# Substitutions in a nanobody against mycobacterial LprC

Target, the Mycobacterium lipoprotein LprC (possibly a single domain): MTTDILAKTVGADPLDIQSTFVGAICRWQAANPAGLIDITRFWFEQGSLANERKVAEGLKYQIESRSIAGVQSIVMRPNDPNGSCGVASDAAGVVGWWVNPQAPGIDACAQAIKLMELTLSTNS

Starting nanobody (VHH): QVQLQESGGGLVQAGGSLRLSCAVSGITIRAAWMYWYRQAPGKQRELVAIINIYGYTEYADSAKGRFTISRDNTKNTVYLQMDNLKPEDTAVYYCNALDPFRDYWGQGTQVTVSS

The two are predicted to dock like this:
């Protein structure tokens, strides 16, 4: 995932994105006209979609099963007024995206699903 | 009201150890990705360590092997154990919580490592 592709996906200027990559976790802090957005990708080769579902259930998130780019996936919706959304997919362990807007007005699930589509279509 | 209160900073000799604490109120850390950042004078804030809601930890290269992040969900507190400290570890250390609602920051605690 390049910064230009991420910026286009979330409606941000690539020059206004701060990124930090630490091991299996990548974090971007982006600005778009609606406000600041935290974006996180994780890829745990020893992880599983079942574990992600179990954690989300324990946190009482709304969970929707979905196929994304032909891959078994879940969409996770916490009860967040800003509309934060996570997606996890069963690909070489588990790969996930979280989009956490800092203000309302962003369709974070659409952005997380698109980021996952791009991830799975490019390398899996 | 969400508050992140760091403590445990101070002056320490090179090669020494400190344990930082981040006591959190107003949210449960169980649902939050927890981060430690640091900022030295005149430098950009940099990520040091991560512990996430899944129990996974990661460290910046400068911290690997010397720092350990941990969490105690019953005390709603995150820790950073810092061993074998070096003068280049001198910085203000910030606790950061990202939960589904907000990105929260503490006020920071000063760590000073003298040679």
């Amino acid at each position: 995932m390049t910064t230009d592709i991420l910026a286009k996906t979330v409606g941000a200027d690539p020059l206004d994105i701060q990124s930090t990559f630490v091991g299996a976790i990548c974090r971007w802090q982006a600005a778009n006209p609606a406000g600041l957005i935290d974006i996180t990708r994780f890829w745990f080769e020893q992880g599983s979609l079942a574990n992600e579902r179990k954690v989300a259930e324990g946190l009482k998130y709304q969970i929707e099963s979905r196929s994304i780019a032909g891959v078994q996936s879940i969409v996770m919706r916490p009860n967040d007024p800003n509309g934060s959304c996570g997606v996890a997919s069963d690909a070489a362990g588990v790969v996930g995206w979280w989009v956490n807007p800092q203000a309302p007005g962003i369709d974070a699930c659409a952005q997380a699903i698109k980021l996952m589509e791009l991830t799975l279509s490019t390398n899996s | 009201q969400v508050q992140l209160q760091e403590s445990g900073g101070g002056l320490v000799q090179a090669g020494g150890s400190l344990r930082l604490s981040c006591a959190v109120s107003g949210i449960t850390i169980r649902a939050a990705w927890m981060y430690w950042y640091r900022q030295a004078p005149g430098k950009q804030r940099e990520l040091v360590a991560i512990i996430n809601i899944y129990g996974y930890t990661e460290y910046a290269d400068s911290a690997k092997g010397r720092f350990t992040i941990s969490r105690d969900n019953t005390k709603n507190t995150v820790y950073l154990q810092m061993d074998n400290l070096k003068p280049e570890d001198t910085a203000v250390y910030y606790c950061n919580a990202l939960d589904p609602f907000r990105d929260y920051w503490g006020q920071g605690t000063q760590v000073t490592v003298s040679s």

The site on LprC was a sheet face that included V22, I25, R27, D38, T40, F42 and F44. It was bordered by a helix carrying E52, V55 and L59, and by loops carrying G23, A24, P78, D80, N82, S84 and Q102. Numbering is sequential along each chain, with no antibody scheme.

All structures and binding effects here were computed, not measured. Each trial changed the nanobody and was compared with the working design, the best one up to that point.

## Trial 1: W33F/E58D

Per the model, W33F/E58D impaired recognition of LprC. W33 in CDR1 had packed on target I25, T40 and F42, while E58 in CDR2 had touched V22, G23 and I25 and hydrogen-bonded to the A24 backbone. Both substitutions shortened a side chain's reach. The variant could not be docked reliably, so this trial did not apportion blame.

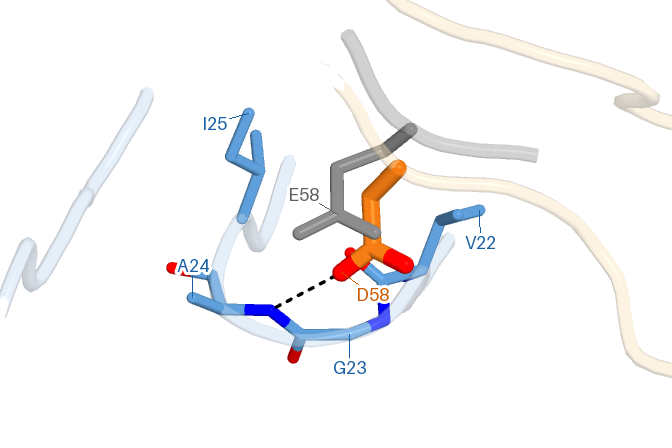
E58D beside target V22, G23, A24 and I25, with the old side chain gray, the new one orange and target residues blue. These views use one predicted model apiece and draw its polar contacts as dashes; a bond that most other predictions lack is treated as absent in the text.

## Trial 2: N96Y

Predicted binding fell after N96Y. N96 in CDR3 had hydrogen-bonded to target R27, which nanobody Y35 and Y37 also contacted. No dependable pose emerged, but a third tyrosine may have been too bulky for a spot that suited a small amide.

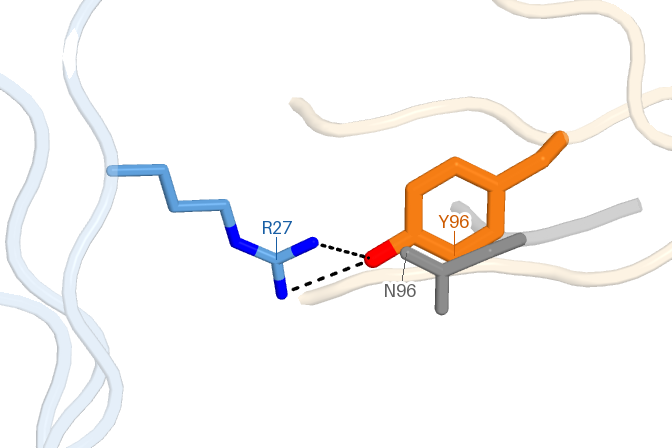
N96Y with target R27.

## Trial 3: R102G

Against the working design, R102G was predicted to give a much better binder. This CDR3 arginine had only grazed target N82 and Q102. Glycine made no lasting contact, but nearby nanobody P100 gained packing on target D80. Removing a long, little-used side chain and freeing the backbone may have let the loop settle. R102G was carried forward.

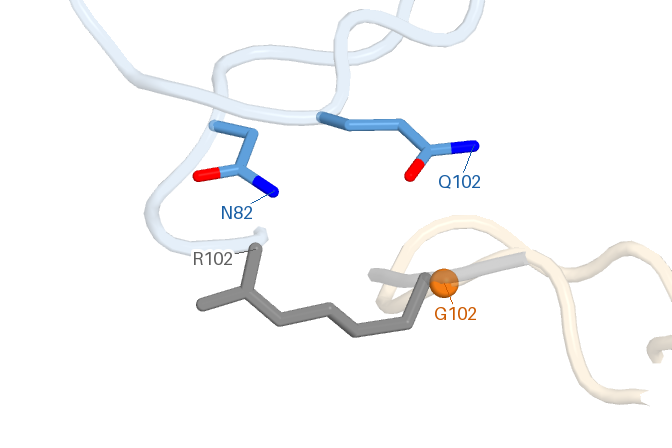
R102G near target N82 and Q102.

## Trial 4: L98E/P100A

The L98E/P100A variant showed much poorer predicted binding and had no trustworthy pose. In CDR3, L98 had packed on target D38 and N100, while P100 had rested on P78 and D80 and made a backbone hydrogen bond to S84. Glutamate could have repelled D38, and alanine lacked the ring that stiffened the loop. Either might explain the loss.

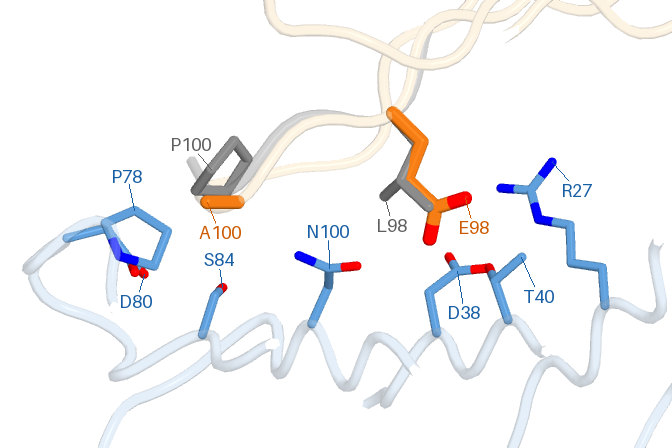
L98E/P100A laid onto the earlier design's pose, with target R27, D38, T40, P78, D80, S84 and N100.

## Trial 5: I50E/N96E

With I50E/N96E, the computed strength of binding shrank sharply. I50 in CDR2 had covered target V22 and I25, where burying a carboxylate would be costly. Glutamate at 96 could in principle have paired with target R27, but the variant found no convincing placement, leaving the separate effects unknown.

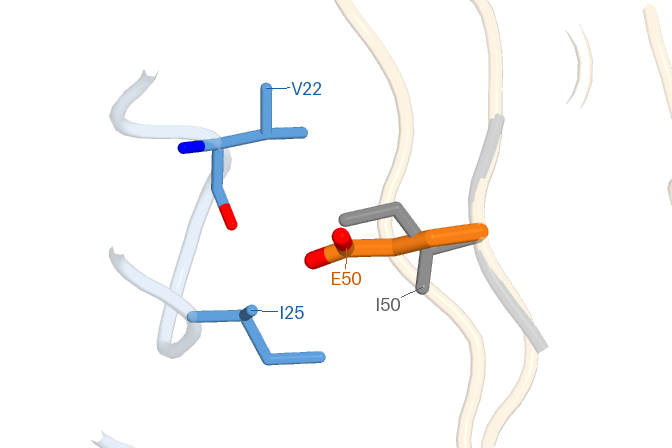
I50E laid onto the earlier design's pose, beside target V22 and I25.

## Trial 6: I50G/P100T

According to the model, I50G/P100T severely weakened recognition. Glycine removed the side chain that had covered target V22 and I25, and threonine replaced the CDR3 ring that had sat on P78 and D80. The pose was again uncertain. Lost packing at either place was a plausible cause.

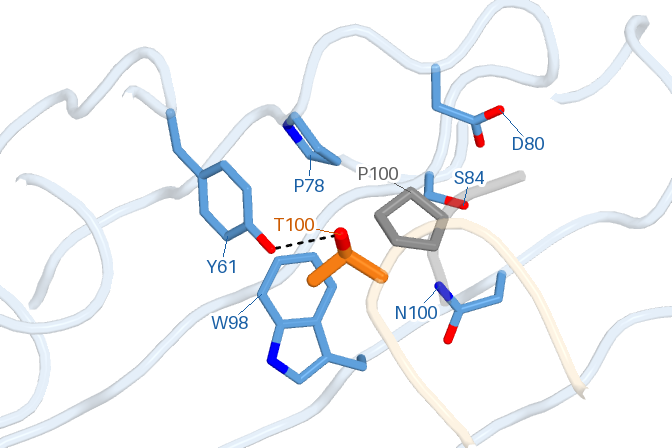
P100T among target Y61, P78, D80, S84, W98 and N100.

## Trial 7: I53L/D103T

Predicted binding improved after I53L/D103T. D103 in CDR3 had formed a salt bridge with target R27 but also sat close to the like-charged D38. Threonine gave up the bridge and hydrogen-bonded to target D38 and Q102.

In CDR2, I53 had packed on target V55, whereas leucine only brushed V55 and L59. Nanobody Y56 gained packing on I25, Y54 lost F42 and its hydrogen bond to W98, and E58 stopped packing on A24. Trading repulsion for hydrogen bonds was an attractive explanation, though neither substitution was tested alone. Both were kept.

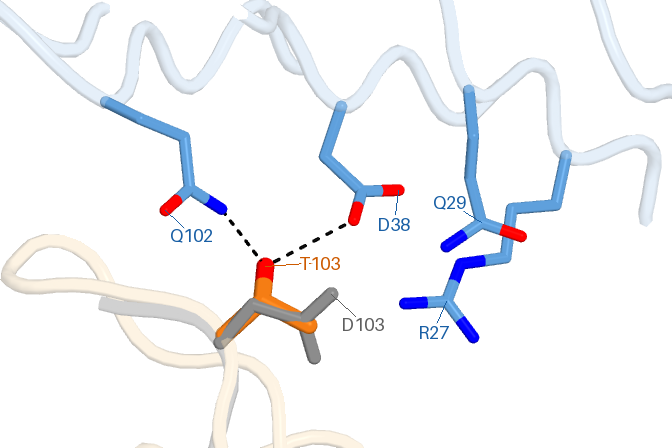
D103T with target R27, Q29, D38 and Q102.

## Trial 8: E58D

Relative to the working design, E58D was predicted to make a poorer binder. Aspartate kept the contacts with target V22 and G23 and the hydrogen bond to the A24 backbone, but no longer reached I25. Nanobody L53 gained packing on V55, while T103 lost its hydrogen bonds to target D38 and Q102. Being one methylene shorter may have shifted the fit across the interface.

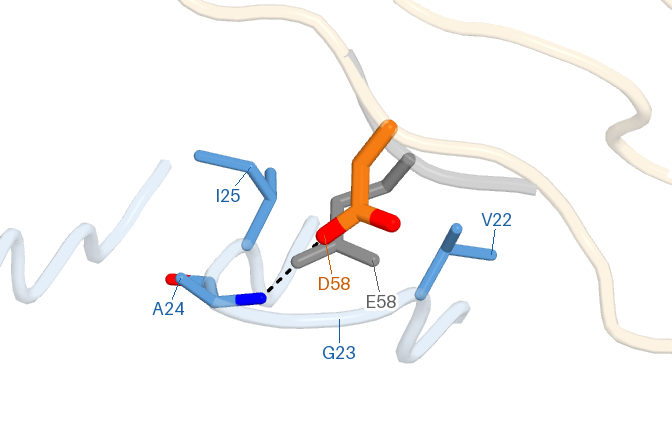
E58D against target V22, G23, A24 and I25.

## Trial 9: W33F

The W33F variant showed far weaker modelled binding. Phenylalanine still packed on target T40 and F42 and picked up W98, but lost I25. Nanobody Y56 also lost I25, and T103 lost its hydrogen bonds to target D38 and Q102. Y54 and E58 regained the contacts they had shed in trial 7, without compensating. The larger indole was apparently needed to span this hydrophobic patch.

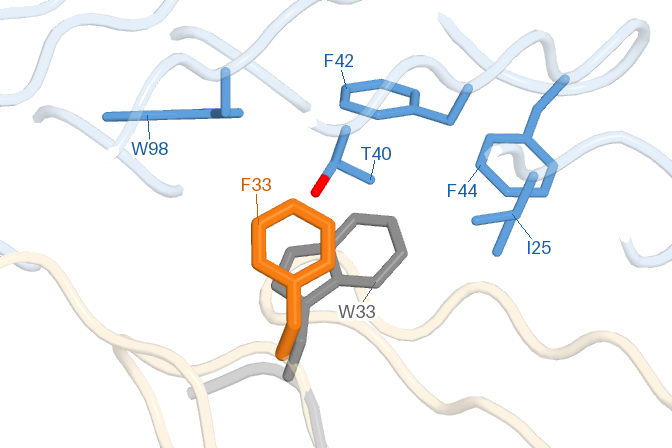
W33F with target I25, T40, F42, F44 and W98.

## Trial 10: G102P

For G102P, the expected strength of binding dropped steeply, and no reliable pose was found. The CDR3 glycine had no persistent target contact to lose, which pointed to the backbone. Proline restricts backbone angles and removes the amide hydrogen, so it may have prevented the loop from taking its bound shape.

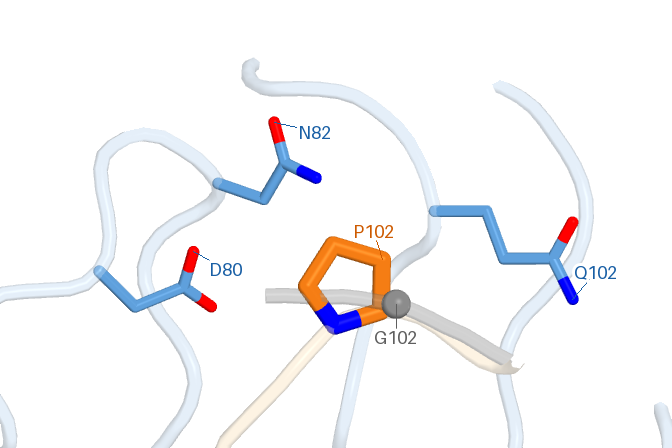
G102P near target D80, N82 and Q102.

## Trial 11: F101S

Per the model, F101S enhanced recognition of LprC. The CDR3 phenylalanine had packed on target D80 and P81. Serine gave that up and showed a backbone hydrogen bond to N82, which the starting design had also made. A small polar residue may have suited this largely polar loop better than an aromatic ring did. F101S joined the working design.

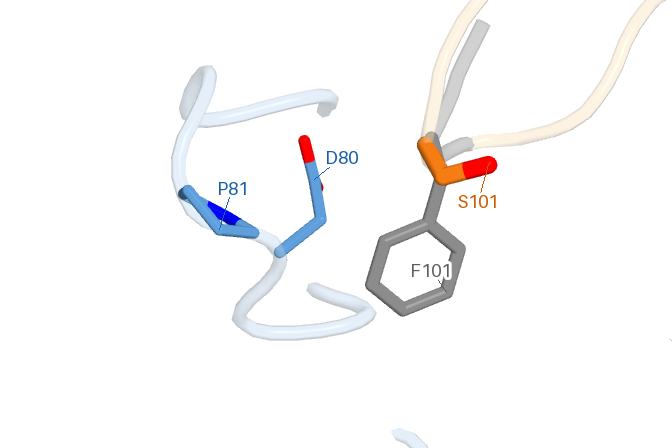
F101S beside target D80 and P81.

## Trial 12: R30A/Y56I

Predicted binding was greatly reduced after R30A/Y56I. R30 in CDR1 had only skimmed target L59, and alanine made no regular contact. Y56 in CDR2 had spread over target A24, I25 and F44, while isoleucine reached only F44. Losing the broad ring looked the likelier cause, although R30A could have contributed.

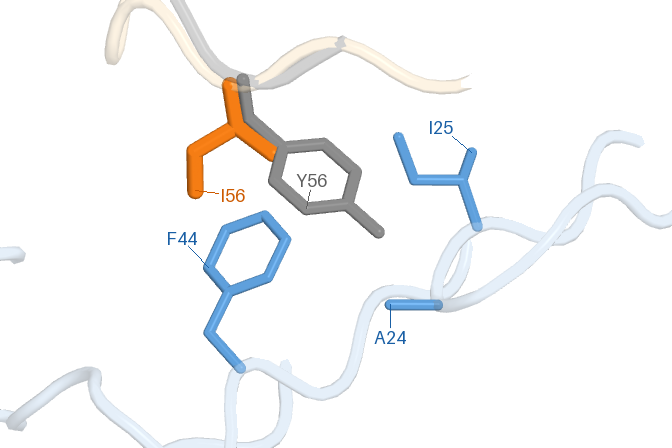
Y56I with target A24, I25 and F44.

## Trial 13: Y35I

Against the working design, Y35I was predicted to leave a much poorer binder, with no credible docked position. Y35 in CDR1 had packed on target R27. An aromatic face can make a favorable cation–π interaction with arginine, which a branched aliphatic side chain cannot, so hydrophobicity alone was probably not enough.

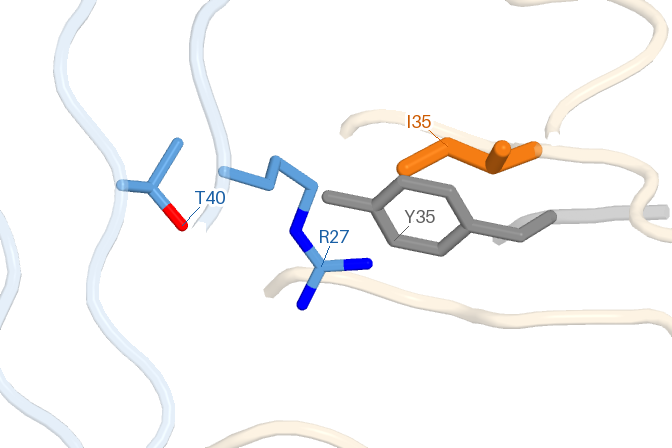
Y35I near target R27 and T40.

## Trial 14: N52M/E58G

The N52M/E58G variant showed much worse computed binding. In CDR2, N52 had hardly reached target F44, whereas methionine packed on I25, F42 and F44. Glycine at 58, however, lost G23 and the hydrogen bond to the A24 backbone, keeping only a trace of contact with V22. Nanobody Y56 also lost A24. The added packing may have failed to offset those losses, or may itself have crowded the patch.

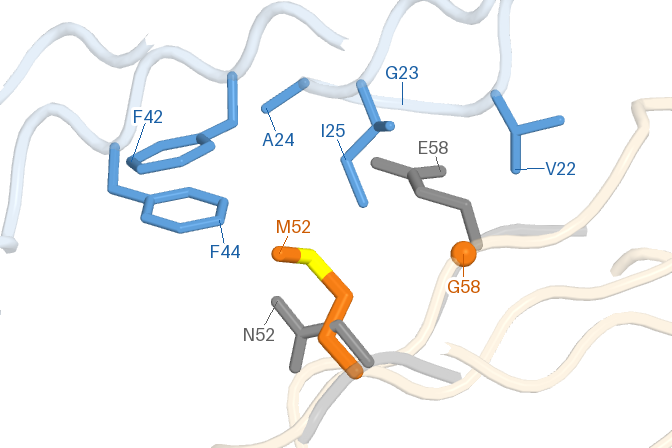
N52M/E58G with target V22, G23, A24, I25, F42 and F44.

## Trial 15: G102H/T103V

With G102H/T103V, the predicted strength of binding fell a long way. In CDR3, glycine had by then been grazing target Q102, and histidine merely grazed N82. Valine, shaped like threonine but without its hydroxyl, packed on target Q102 and lost the hydrogen bonds to it and to D38.

Nanobody P100 traded packing on D80 for a backbone hydrogen bond to target N100, S101 bonded to D80, and E58 gained I25. Those gains did not rescue the variant, which may have missed the hydroxyl, the glycine's flexibility or both.

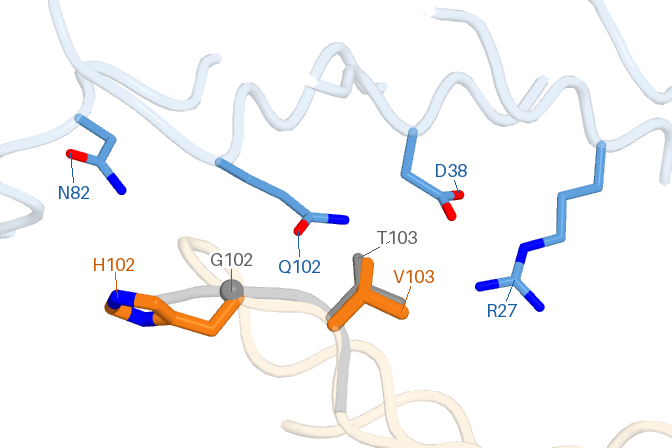
G102H/T103V with target R27, D38, N82 and Q102.

## Trial 16: Y59D/S101T

In the model, Y59D/S101T strongly impaired recognition. Position 59 in CDR2 made only marginal contact with target V22 as either residue, and threonine at 101 in CDR3 kept the backbone hydrogen bond to N82. The contacts did not explain the drop.

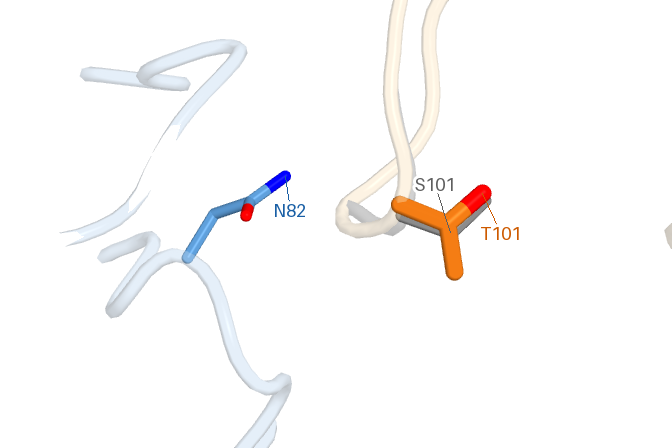
S101T beside target N82.

## Trial 17: E58W

Predicted binding decreased heavily after E58W. Tryptophan packed on target I25 and F44, abandoning glutamate's contacts with V22 and G23 and its hydrogen bond to the A24 backbone. Nanobody W33 gained F44, but Y56 lost A24 and I25. The indole seemed to compete with Y56 for the same surface while leaving the neighboring target loop unattended.

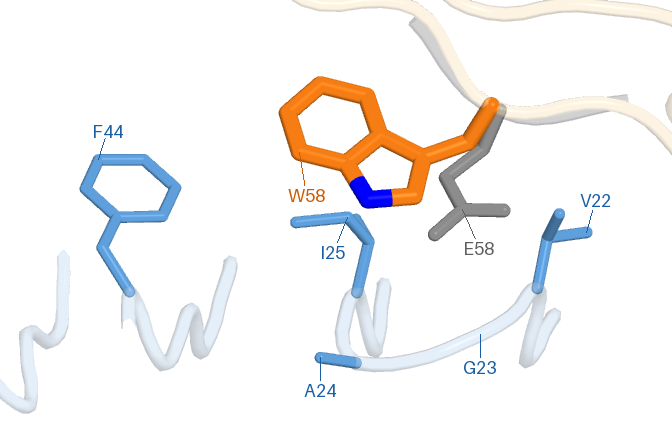
E58W with target V22, G23, A24, I25 and F44.

## The best design overall

The best design came from trial 11 and carried I53L/F101S/R102G/D103T. It had a confidently modelled interface and was predicted to bind far better than the starting nanobody.

Final sequence: QVQLQESGGGLVQAGGSLRLSCAVSGITIRAAWMYWYRQAPGKQRELVAIINLYGYTEYADSAKGRFTISRDNTKNTVYLQMDNLKPEDTAVYYCNALDPSGTYWGQGTQVTVSS

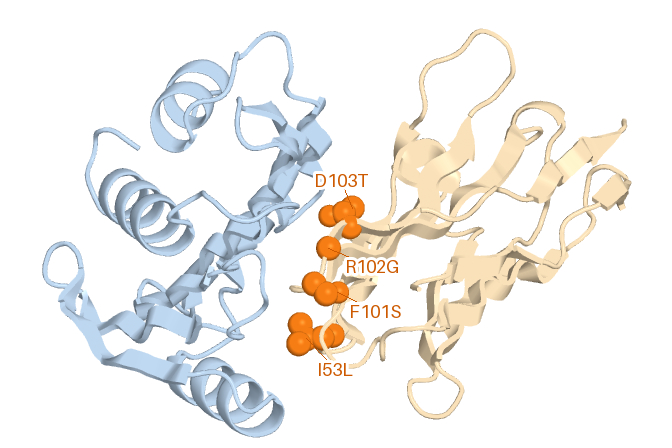
The whole final complex, with LprC pale blue, the nanobody pale orange and side chains that differ from the start as orange spheres.

## What LprC wants from a binder

The predictions favored broad hydrophobic cover over target V22, I25, T40, F42 and F44, supplied by nanobody W33, I50 and Y56, with L47 and Y54 alongside. Tryptophan at 33 had direct support, while I50 and Y56 were only replaced in pairs with other positions. At 58, glutamate did better than both a shorter acid and a bulky aromatic, apparently because it fitted along the target's V22–A24 stretch and hydrogen-bonded to the backbone.

Around target R27, the predictions favored an aromatic at nanobody 35 and a small polar residue at 96, with Y37 adding a hydrogen bond. In the rest of CDR3, they favored keeping L98 and P100 for packing, followed by serine at 101, glycine at 102 and a neutral hydrogen-bonding residue such as threonine at 103.

The changes to avoid, on these predictions, were shrinking the aromatics on the sheet, adding bulk at 58 or 96, and putting proline at 102. Acids facing target D38 or the V22/I25 patch also looked unfavorable, though that evidence came only from paired substitutions.